The target is 4a-hydroxytetrahydrobiopterin dehydratase from Methanomicrobiales, and the binder is a nanobody. Both are numbered sequentially along the chains shown, not by an antibody scheme.

Target: MECTPDQEGLAPLTRREIADLKSQVPDWRIEEGRLIRRFETAHFMDSIALVTEIARIAKEQEHYPDIRITEYRHVDVIWYSYRYGGITQNDLIMAAKVSAFAQSRSL

Starting nanobody: QVQLVESGGGLVQPGGRLRLSCAASGFRLLFDLNQWYRQSPGTERELVAAISSSGRTTDYGDSVKGRFTISRDNAKTTVYLEMNSLKPEDTATYYCSAKLLIREYWGRGTQVTVSS

Structure prediction before any mutation:
């Protein structure tokens, strides 16, 4: 599934659309209108490595998350489409790609 | 819940043409892979055509290659099947399916009957 960088008529997903798609990415939560997943790592450099891998996925799709490392080991990956002011299909696509990556690494 | 809706079926003479449409009811979403299948009574469902989300990759069943064309209009989030040179053997219920994220969705089907 590939992100689309621009779609005529694209708008933030409705609550119904989000509910349908979110069920397919159950490790992600909706918080303050954003789609968020927290990862836990053992060491700070593991957190940096995780961010680097997520950055590669994001660069490939040209759709980028907010990323937060706190307490050296908590990595929050946050999807939100600032251009459109909400969660769009691209945000769900990226969450699914990160979930597939995480599953392949037993995260 | 996402539901795919087919339209455009009907009764047509041999050699005729029809255009089927498939759209997601209540959603303006792009699907990763869209397919058309068909099934006649007493037979297994068979692949007719498939198209990627970009429209750049298509595939066809051997029995329809050269006669049918799958296409998509992503602005309308609709997938089409243009059926030309229709034969009685093309008589079937035609179903669209599409994959979104990890889940596959199916329509209820539209009947195409090719008969004199």
């Amino acid at each position: 599934m590939e992100c689309t960088p621009d779609q005529e008529g694209l708008a933030p997903l409705t609550r119904r659309e989000i509910a349908d798609l979110k069920s397919q990415v159950p490790d992600w939560r909706i918080e303050e209108g954003r789609l968020i997943r927290r990862f836990e790592t053992a060491h700070f450099m593991d957190s940096i490595a995780l961010v680097t891998e997520i950055a590669r996925i994001a660069k490939e799709q040209e759709h980028y998350p907010d990323i937060r490392i706190t307490e050296y080991r908590h990595v929050d990956v946050i999807w939100y489409s600032y251009r459109y002011g909400g969660i769009t299909q691209n945000d769900l696509i990226m969450a699914a790609k990160v979930s597939a990556f995480a599953q392949s690494r037993s995260l | 819940q996402v539901q795919l809706v087919e339209s455009g079926g009907g009764l047509v003479q041999p050699g005729g043409r029809l255009r089927l449409s498939c759209a997601a009811s209540g959603f303006r979403l792009l699907f990763d892979l869209n397919q058309w299948y068909r099934q006649s009574p007493g037979t297994e469902r068979e692949l007719v055509a498939a198209i990627s989300s970009s429209g750049r990759t298509t595939d066809y069943g051997d029995s329809v290659k050269g006669r049918f064309t799958i296409s998509r209009d992503n602005a309308k989030t609709t997938v089409y099947l243009e059926m030309n040179s229709l034969k009685p053997e093309d008589t079937a219920t035609y179903y669209c399916s599409a994959k979104l994220l990890i889940r596959e969705y199916w329509g209820r089907g539209t009947q195409v009957t090719v008969s004199s």

Every structure and outcome below comes from a computational model; the effects are plausible predictions, and none has been checked in the laboratory.

The first step made three changes: Thr57Ser in the second binding loop (CDR2), plus Ile102Glu and Arg103Ala in the third (CDR3). The variant ranked lower than the starting design, which stayed as the incumbent. Neither version settled into a pose the model trusted, so there are no reliable contacts with which to explain the drop. The changes swapped a greasy side chain for an acidic one and removed a positive charge, but which of them mattered is unknown.

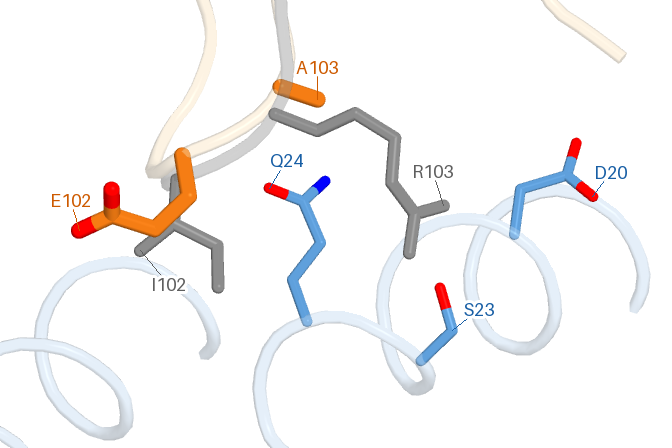
Ile102Glu and Arg103Ala in close-up, with the old side chains in gray, the new ones in orange and the target's Asp20, Ser23 and Gln24 in blue. Here and below, any dashes link polar atoms that lie close in one sampled model; some don't hold up in repeat predictions, and the text doesn't count them.

Next came Leu29Tyr + Asp32Tyr, both in the first loop (CDR1) of the starting design. The ranking was essentially unchanged, and the incumbent was kept. Again the model gave no dependable placement before or after, so the result says little about how tyrosine suits either position.

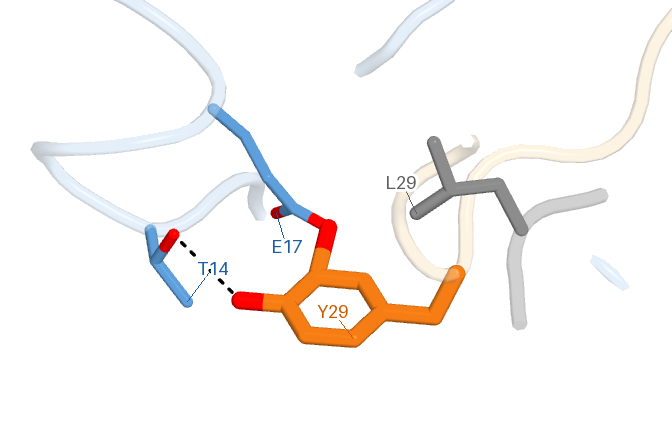
Leu29Tyr near the target's Thr14 and Glu17, with the old binder laid onto the new pose.

The following step paired Gly55Arg in CDR2 with Leu101Ile in CDR3. This variant ranked higher and became the incumbent, carrying both changes forward. It also had contacts to discuss: the binder's Arg55 formed a salt bridge with the target's Glu8, while Ile101 sat against Gln24, Leu92 and Ile93 on the target's helices. Opposite charges probably helped at position 55, where glycine had no side chain to offer, but the two changes were not tested separately.

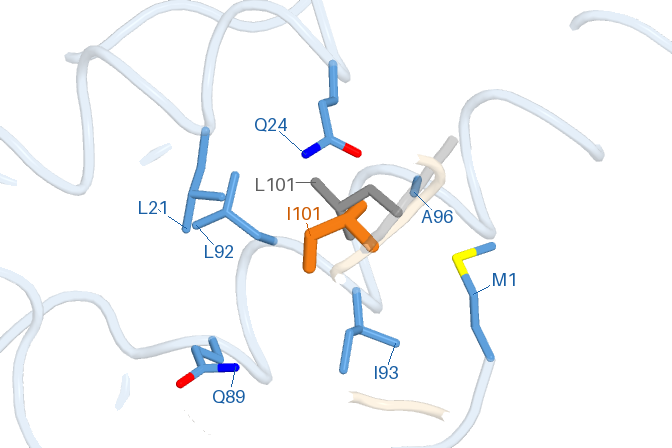
Leu101Ile beside the target's Met1, Leu21, Gln24, Gln89, Leu92, Ile93 and Ala96.

Arg28Ile + Leu30Asn in CDR1 were then combined with Arg103Tyr in CDR3. The result ranked far lower, and the incumbent held. In that incumbent, Arg28 made a salt bridge with the target's Glu17 and a side-chain hydrogen bond to the backbone of Pro12. Leu30 touched Gly9 and used its own backbone to bond with Gln89, and Arg103 reached Ser23 and Gln24. The variant had no trustworthy pose. Isoleucine cannot replace arginine's charge, which may be part of the reason, though three changes came at once.

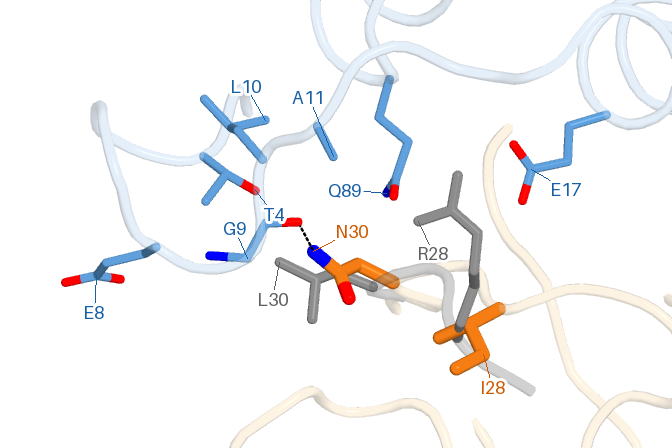
Arg28Ile and Leu30Asn near the target's Thr4, Glu8, Gly9, Leu10, Ala11, Glu17 and Gln89.

A single change followed: Ile102Gln in CDR3. It ranked higher and was adopted. The residue's backbone hydrogen bond to the target's Gln24 survived, while its side-chain contact there disappeared. Elsewhere in the binder, Leu29 gained contact with Leu21, Asp32 with Met1 and Ser52 with Glu2, although Leu100 and Arg103 each lost a contact with Gln24. A polar side chain may simply suit this spot better than a greasy one.

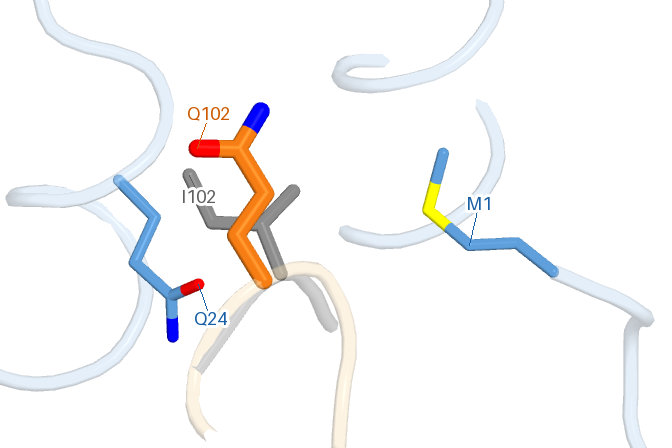
Ile102Gln beside the target's Met1 and Gln24.

The next step joined Leu30His in CDR1, Ser52Gly in CDR2 and Arg103Leu in CDR3. The modelled interface improved, and all three changes were kept. His30 retained the backbone bond to the target's Gln89 and added a side-chain hydrogen bond to the backbone of Glu8, something leucine's nonpolar side chain could not do. Leu103 now rested against Gln24. Gly52 kept only a marginal contact with Glu2, but neighboring Ser53 and Ser54 picked up hydrogen bonds to Glu2 and Cys3. The gain belongs to the set, not to any one member.

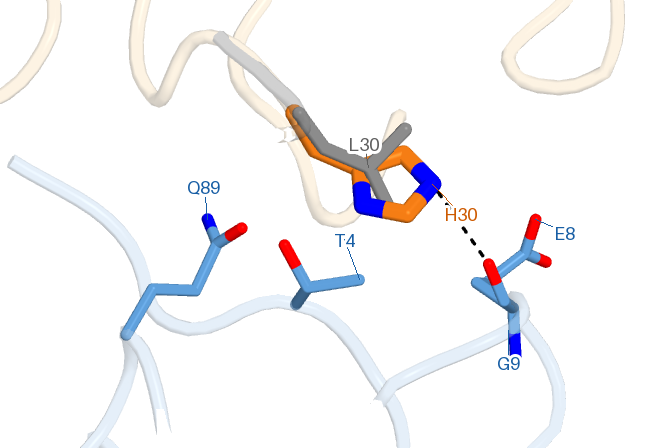
Leu30His near the target's Thr4, Glu8, Gly9 and Gln89.

His30Tyr + Asp32Gly in CDR1 were tried alongside Ser53Met in CDR2. Predicted affinity decreased sharply, leaving the incumbent in place. Before the changes, His30 bonded with the target's Glu8 and Gln89, Asp32 touched Met1, and Ser53 made hydrogen bonds to Glu2 and Cys3. The model could no longer place the variant with confidence. Replacing serine with nonpolar methionine removed a hydrogen-bonding side chain, a possible contributor among three.

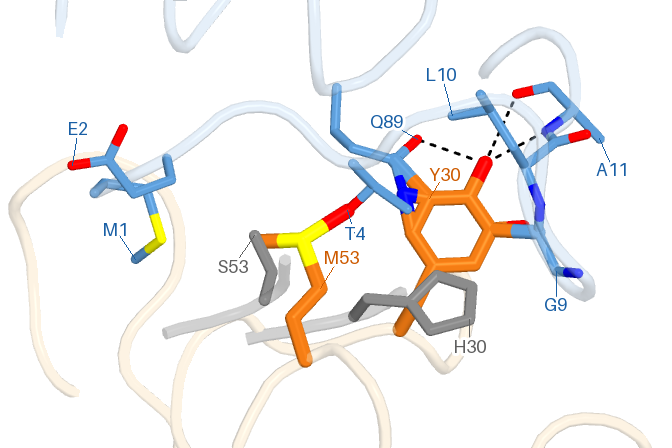
His30Tyr and Ser53Met near the target's Met1, Glu2, Thr4, Gly9, Leu10, Ala11 and Gln89.

Leu100Phe, in CDR3, was tested alone. It ranked higher, and phenylalanine was carried forward. Leucine had touched the target's Leu21 and Ile93; phenylalanine kept both and extended to Gln89 and Leu92. The larger aromatic side chain probably covers more of this mostly greasy patch. CDR1 shifted its contacts as well, with Leu29 exchanging Glu17 for Gln89, and Asp32 reaching Ile93.

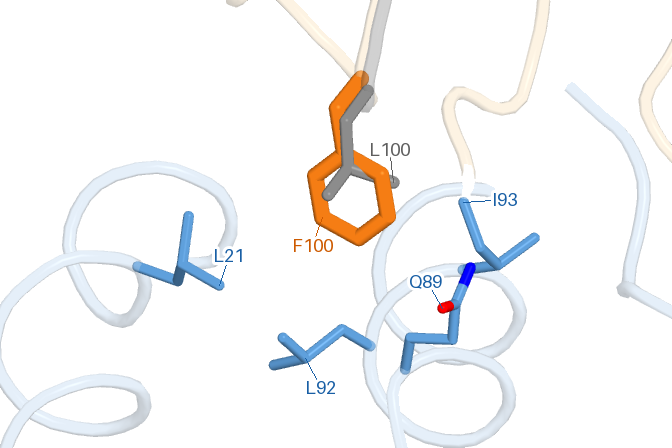
Leu100Phe against the target's Leu21, Gln89, Leu92 and Ile93.

One position along, Ile101Phe was also tried by itself. This time the variant ranked far lower, and Ile101 remained. The new side chain touched the same target residues as the old one: Met1, Gln24, Leu92, Ile93 and Ala96. What vanished lay elsewhere, namely Leu29's contact with Gln89, Asp32's with Ile93 and a backbone hydrogen bond from Ser53 to Glu2. Perhaps the bulkier ring is too large here and disturbs its neighbors.

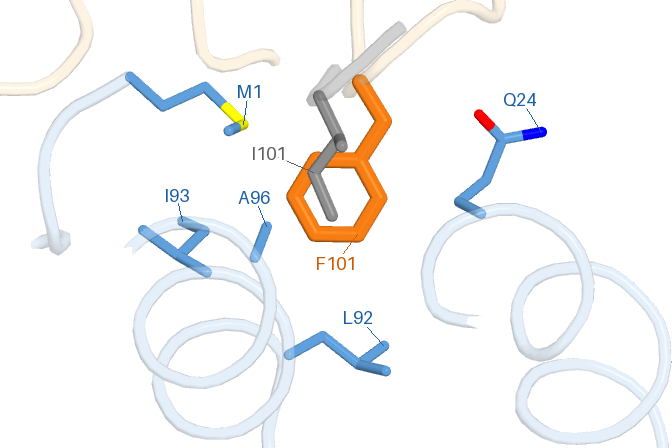
Ile101Phe beside the target's Met1, Gln24, Leu92, Ile93 and Ala96.

The next pair was Asn34Met in CDR1 and Gly52Thr in CDR2. Together they improved the predicted ranking, and both joined the incumbent. Residue 34 had no steady contact with the target in either version, so any effect it had must be indirect. Thr52, by contrast, touched Glu2 and formed a side-chain hydrogen bond with it, which glycine could not. Ser53 gave up its bonds to Glu2 and Cys3 but gained one to Thr4, and Ser54 now met Pro5. Threonine's contacts offer a likely reason, not a proven one.

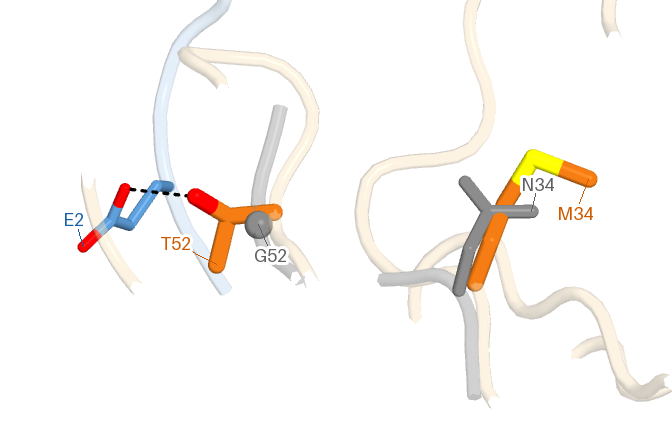
Gly52Thr and Asn34Met, with the target's Glu2.

His30Leu in CDR1 and Ile101Leu in CDR3 came next. The variant ranked far lower, so neither was kept. Leu30 held on to Thr4 and the backbone bond to Gln89, but lost histidine's side-chain hydrogen bonds to the backbones of Glu8 and Gly9. Leu101 still touched Gln24 and Ile93, yet dropped Met1, Leu92 and Ala96. Losing histidine's polarity probably hurt, as may the altered shape at 101; the pairing leaves their shares unclear.

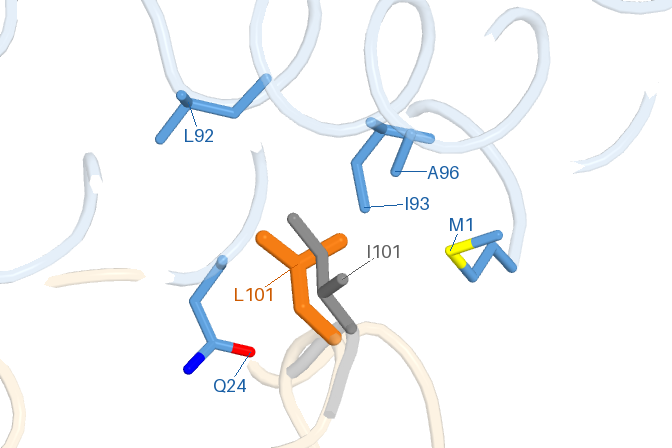
Ile101Leu beside the target's Met1, Gln24, Leu92, Ile93 and Ala96.

Asp32Met in CDR1 was then combined with Thr57Ile in CDR2. The modelled interface deteriorated badly, and the incumbent survived. It had Asp32 against the target's Met1 and Ile93, and Thr57 hydrogen-bonded to Glu2. Neither contact could be traced in the variant, whose pose was unreliable. Isoleucine cannot make threonine's side-chain hydrogen bond, which may account for some of the loss.

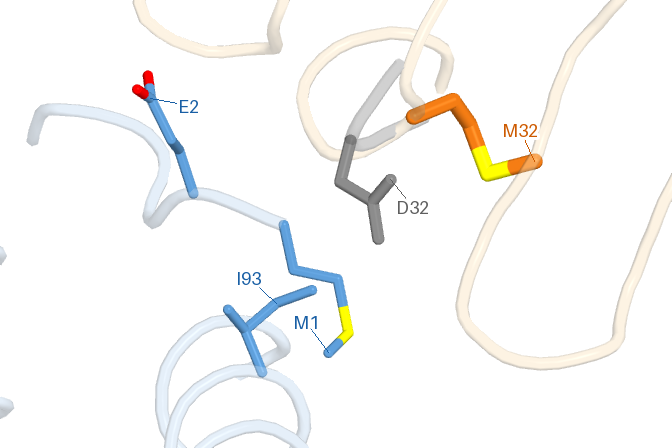
Asp32Met near the target's Met1, Glu2 and Ile93, with the variant laid onto the earlier design's pose.

Ser54Asn in CDR2 accompanied Phe100Tyr in CDR3 in the next step. The pair ranked lower and was dropped. Tyr100 kept all of phenylalanine's contacts and even added a side-chain hydrogen bond to the backbone of the target's Gln89. Meanwhile, the hydrogen bonds from residues 54 and 52 to Glu2 were lost. That trade may have been unfavorable, but the comparison cannot say whether tyrosine alone would do harm.

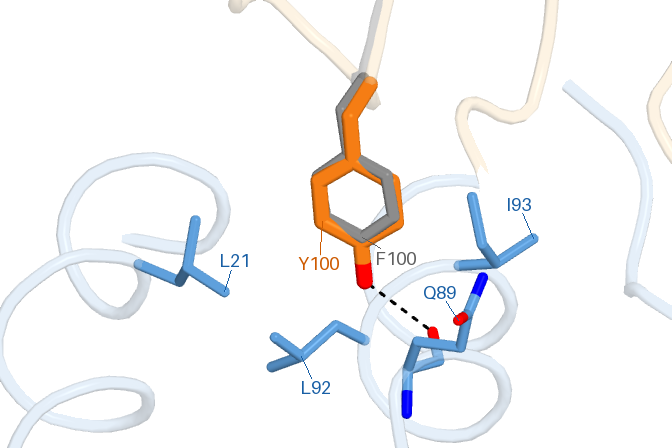
Phe100Tyr against the target's Leu21, Gln89, Leu92 and Ile93.

Leu29Tyr returned, now alone and on a design with a clear predicted pose. Predicted affinity decreased, and Leu29 stayed. Leucine had touched the target's Leu13 and Gln89; tyrosine kept Gln89 but exchanged Leu13 for Leu21. One greasy neighbor replaced another, so the contact list does not really explain the decline. Tyrosine's greater bulk is one possibility.

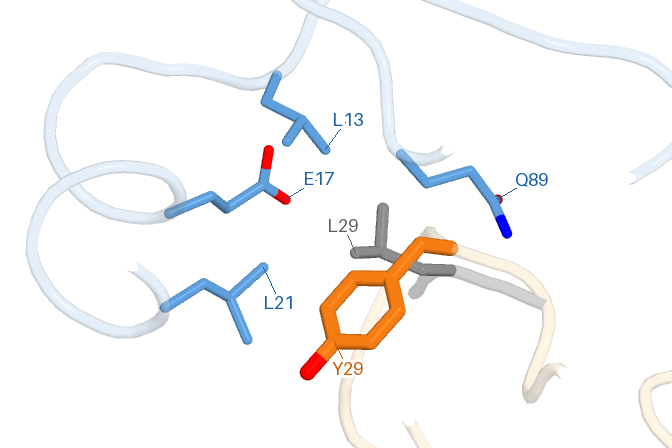
Leu29Tyr near the target's Leu13, Glu17, Leu21 and Gln89.

Another triple change brought together Arg28Ile in CDR1 with Phe100Leu and Gln102Lys in CDR3. It ranked far lower, and none of the three was adopted. The incumbent's Arg28 contacts with the target's Glu17 and Pro12, Phe100's broad greasy contact and Gln102's backbone bond to Gln24 all lost their dependable placement. Removing arginine's charge is a plausible cause, but three simultaneous changes allow no firm assignment.

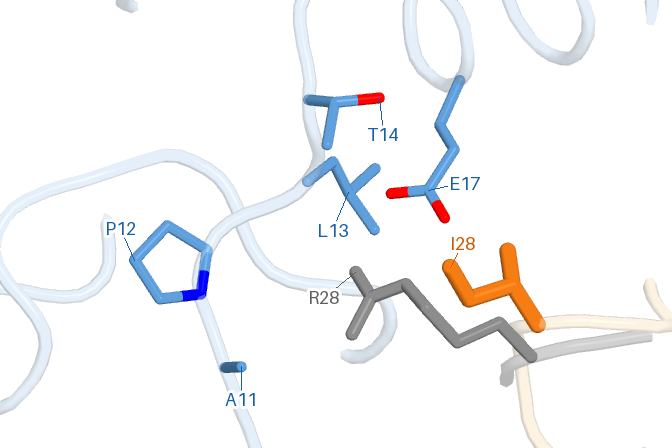
Arg28Ile near the target's Ala11, Pro12, Leu13, Thr14 and Glu17, with the variant laid onto the earlier design's pose.

Gln102Ile in CDR3 then reversed an earlier change on its own. The variant ranked lower, so glutamine remained. Isoleucine preserved the backbone hydrogen bond to the target's Gln24 and even added side-chain contact with it. Counting contacts would therefore point the wrong way. As before, the preference may reflect glutamine's polarity.

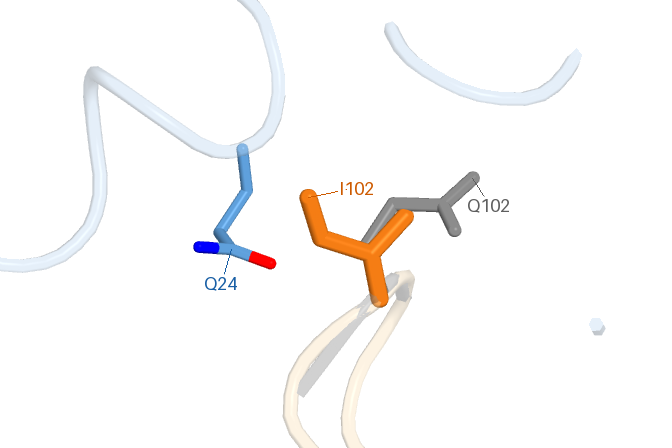
Gln102Ile beside the target's Gln24.

Arg28Lys + Asp32Phe, both in CDR1, formed the next variant. It ranked far lower, and the incumbent was unchanged. Lysine keeps arginine's positive charge, yet the variant had no reliable pose in which to find the former contacts with Glu17 and Pro12, or those of residue 32 with Met1 and Ile93. Swapping acidic aspartate for a large aromatic may have contributed, so this is not a clean test of lysine.

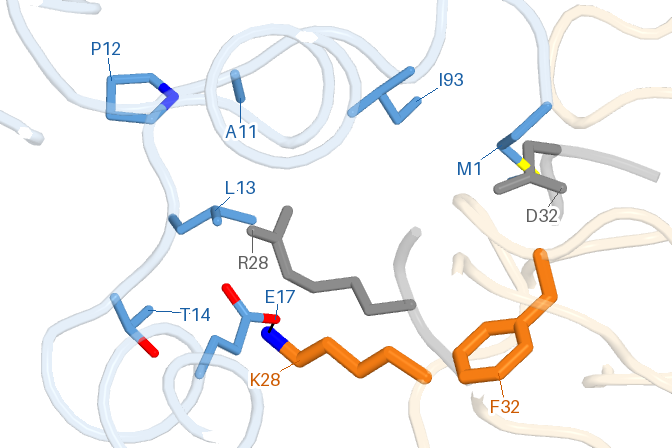
Arg28Lys and Asp32Phe near the target's Met1, Ala11, Pro12, Leu13, Thr14, Glu17 and Ile93.

Arg28Ile was paired with Thr52Ser in CDR2. Again the predicted ranking fell far, and neither change was kept. Here the pose could be read: Ile28 still touched the target's Glu17, but the salt bridge and the hydrogen bond to Pro12's backbone were gone. Ser52 retained threonine's contact and hydrogen bond with Glu2. The likelier culprit is therefore the lost charge at 28, although serine's part was not ruled out.

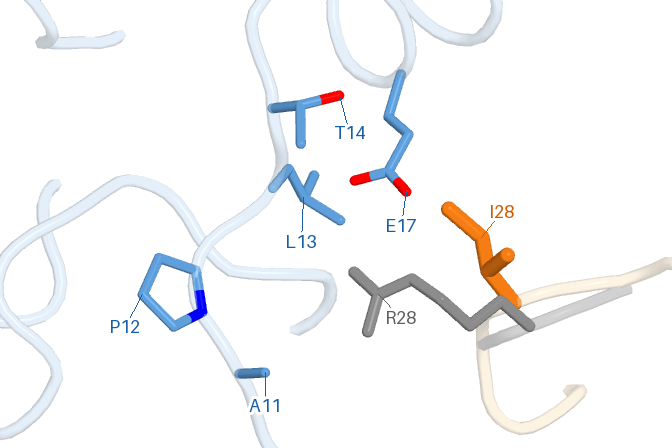
Arg28Ile near the target's Ala11, Pro12, Leu13, Thr14 and Glu17.

Thr57Ser in CDR2 was joined by Phe100Leu in CDR3. This variant ranked far lower, and the incumbent stood. Leu100 retained contact with the target's Leu21 and Ile93 but gave up Gln89 and Leu92, consistent with its smaller, non-aromatic side chain. Ser57 made only fleeting contact with Glu2, where Thr57 had formed a hydrogen bond. Both losses fit the decline, and the step does not separate them.

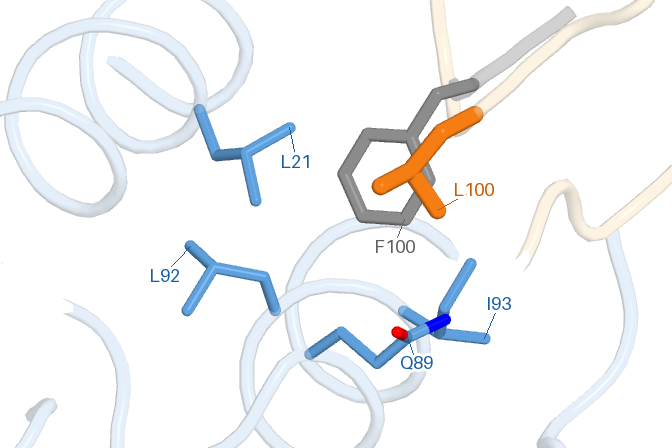
Phe100Leu against the target's Leu21, Gln89, Leu92 and Ile93.

The overall best is thus the variant that introduced Asn34Met + Gly52Thr, on top of the changes already adopted at positions 30, 55, 100, 101, 102 and 103. It ranked far above the starting design, with a confidently predicted interface.

Best design: QVQLVESGGGLVQPGGRLRLSCAASGFRLHFDLMQWYRQSPGTERELVAAITSSRRTTDYGDSVKGRFTISRDNAKTTVYLEMNSLKPEDTATYYCSAKFIQLEYWGRGTQVTVSS

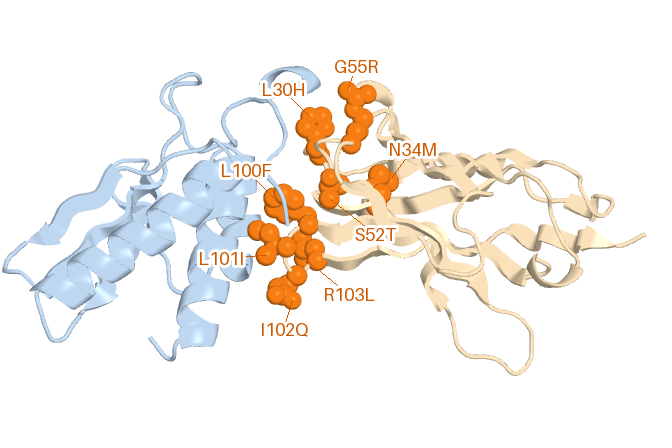
The whole final complex, with the target in pale blue, the binder in pale orange and the side chains that differ from the start as orange spheres.

What the predictions favor for this target is a greasy CDR3 center framed by polar and charged contacts. At position 100, phenylalanine suits the patch formed by Leu21, Gln89, Leu92 and Ile93: it beat leucine in a direct test, while tyrosine was tried only in a losing pair. Position 101 favors isoleucine. Phenylalanine alone was much worse there, and leucine also fared badly, though in company. At 102, glutamine beat isoleucine in both directions; glutamate and lysine appeared only in losing combinations. Leucine at 103 came in with a winning set and touches Gln24.

In CDR1, the model favors arginine at 28, facing Glu17. Every variant without it ranked far lower, though always with other changes present. Leucine at 29 is preferred to tyrosine, histidine at 30 offers useful polar contacts, and aspartate at 32 is best left alone on present evidence. In CDR2, small hydroxyl-bearing side chains at 52, 53, 54 and 57 suit the polar contacts around Glu2 and Thr4, while arginine at 55 complements Glu8. The framework's Asn74 also bonds with Glu8 and was never varied.

The predictions advise against giving up the positive charge at 28, enlarging residue 101, or placing greasy side chains at 53 and 57, the last with less certainty because those changes were never tested alone. They also caution against judging a change by its own contacts: several variants kept or gained contacts at the altered residue and still ranked lower.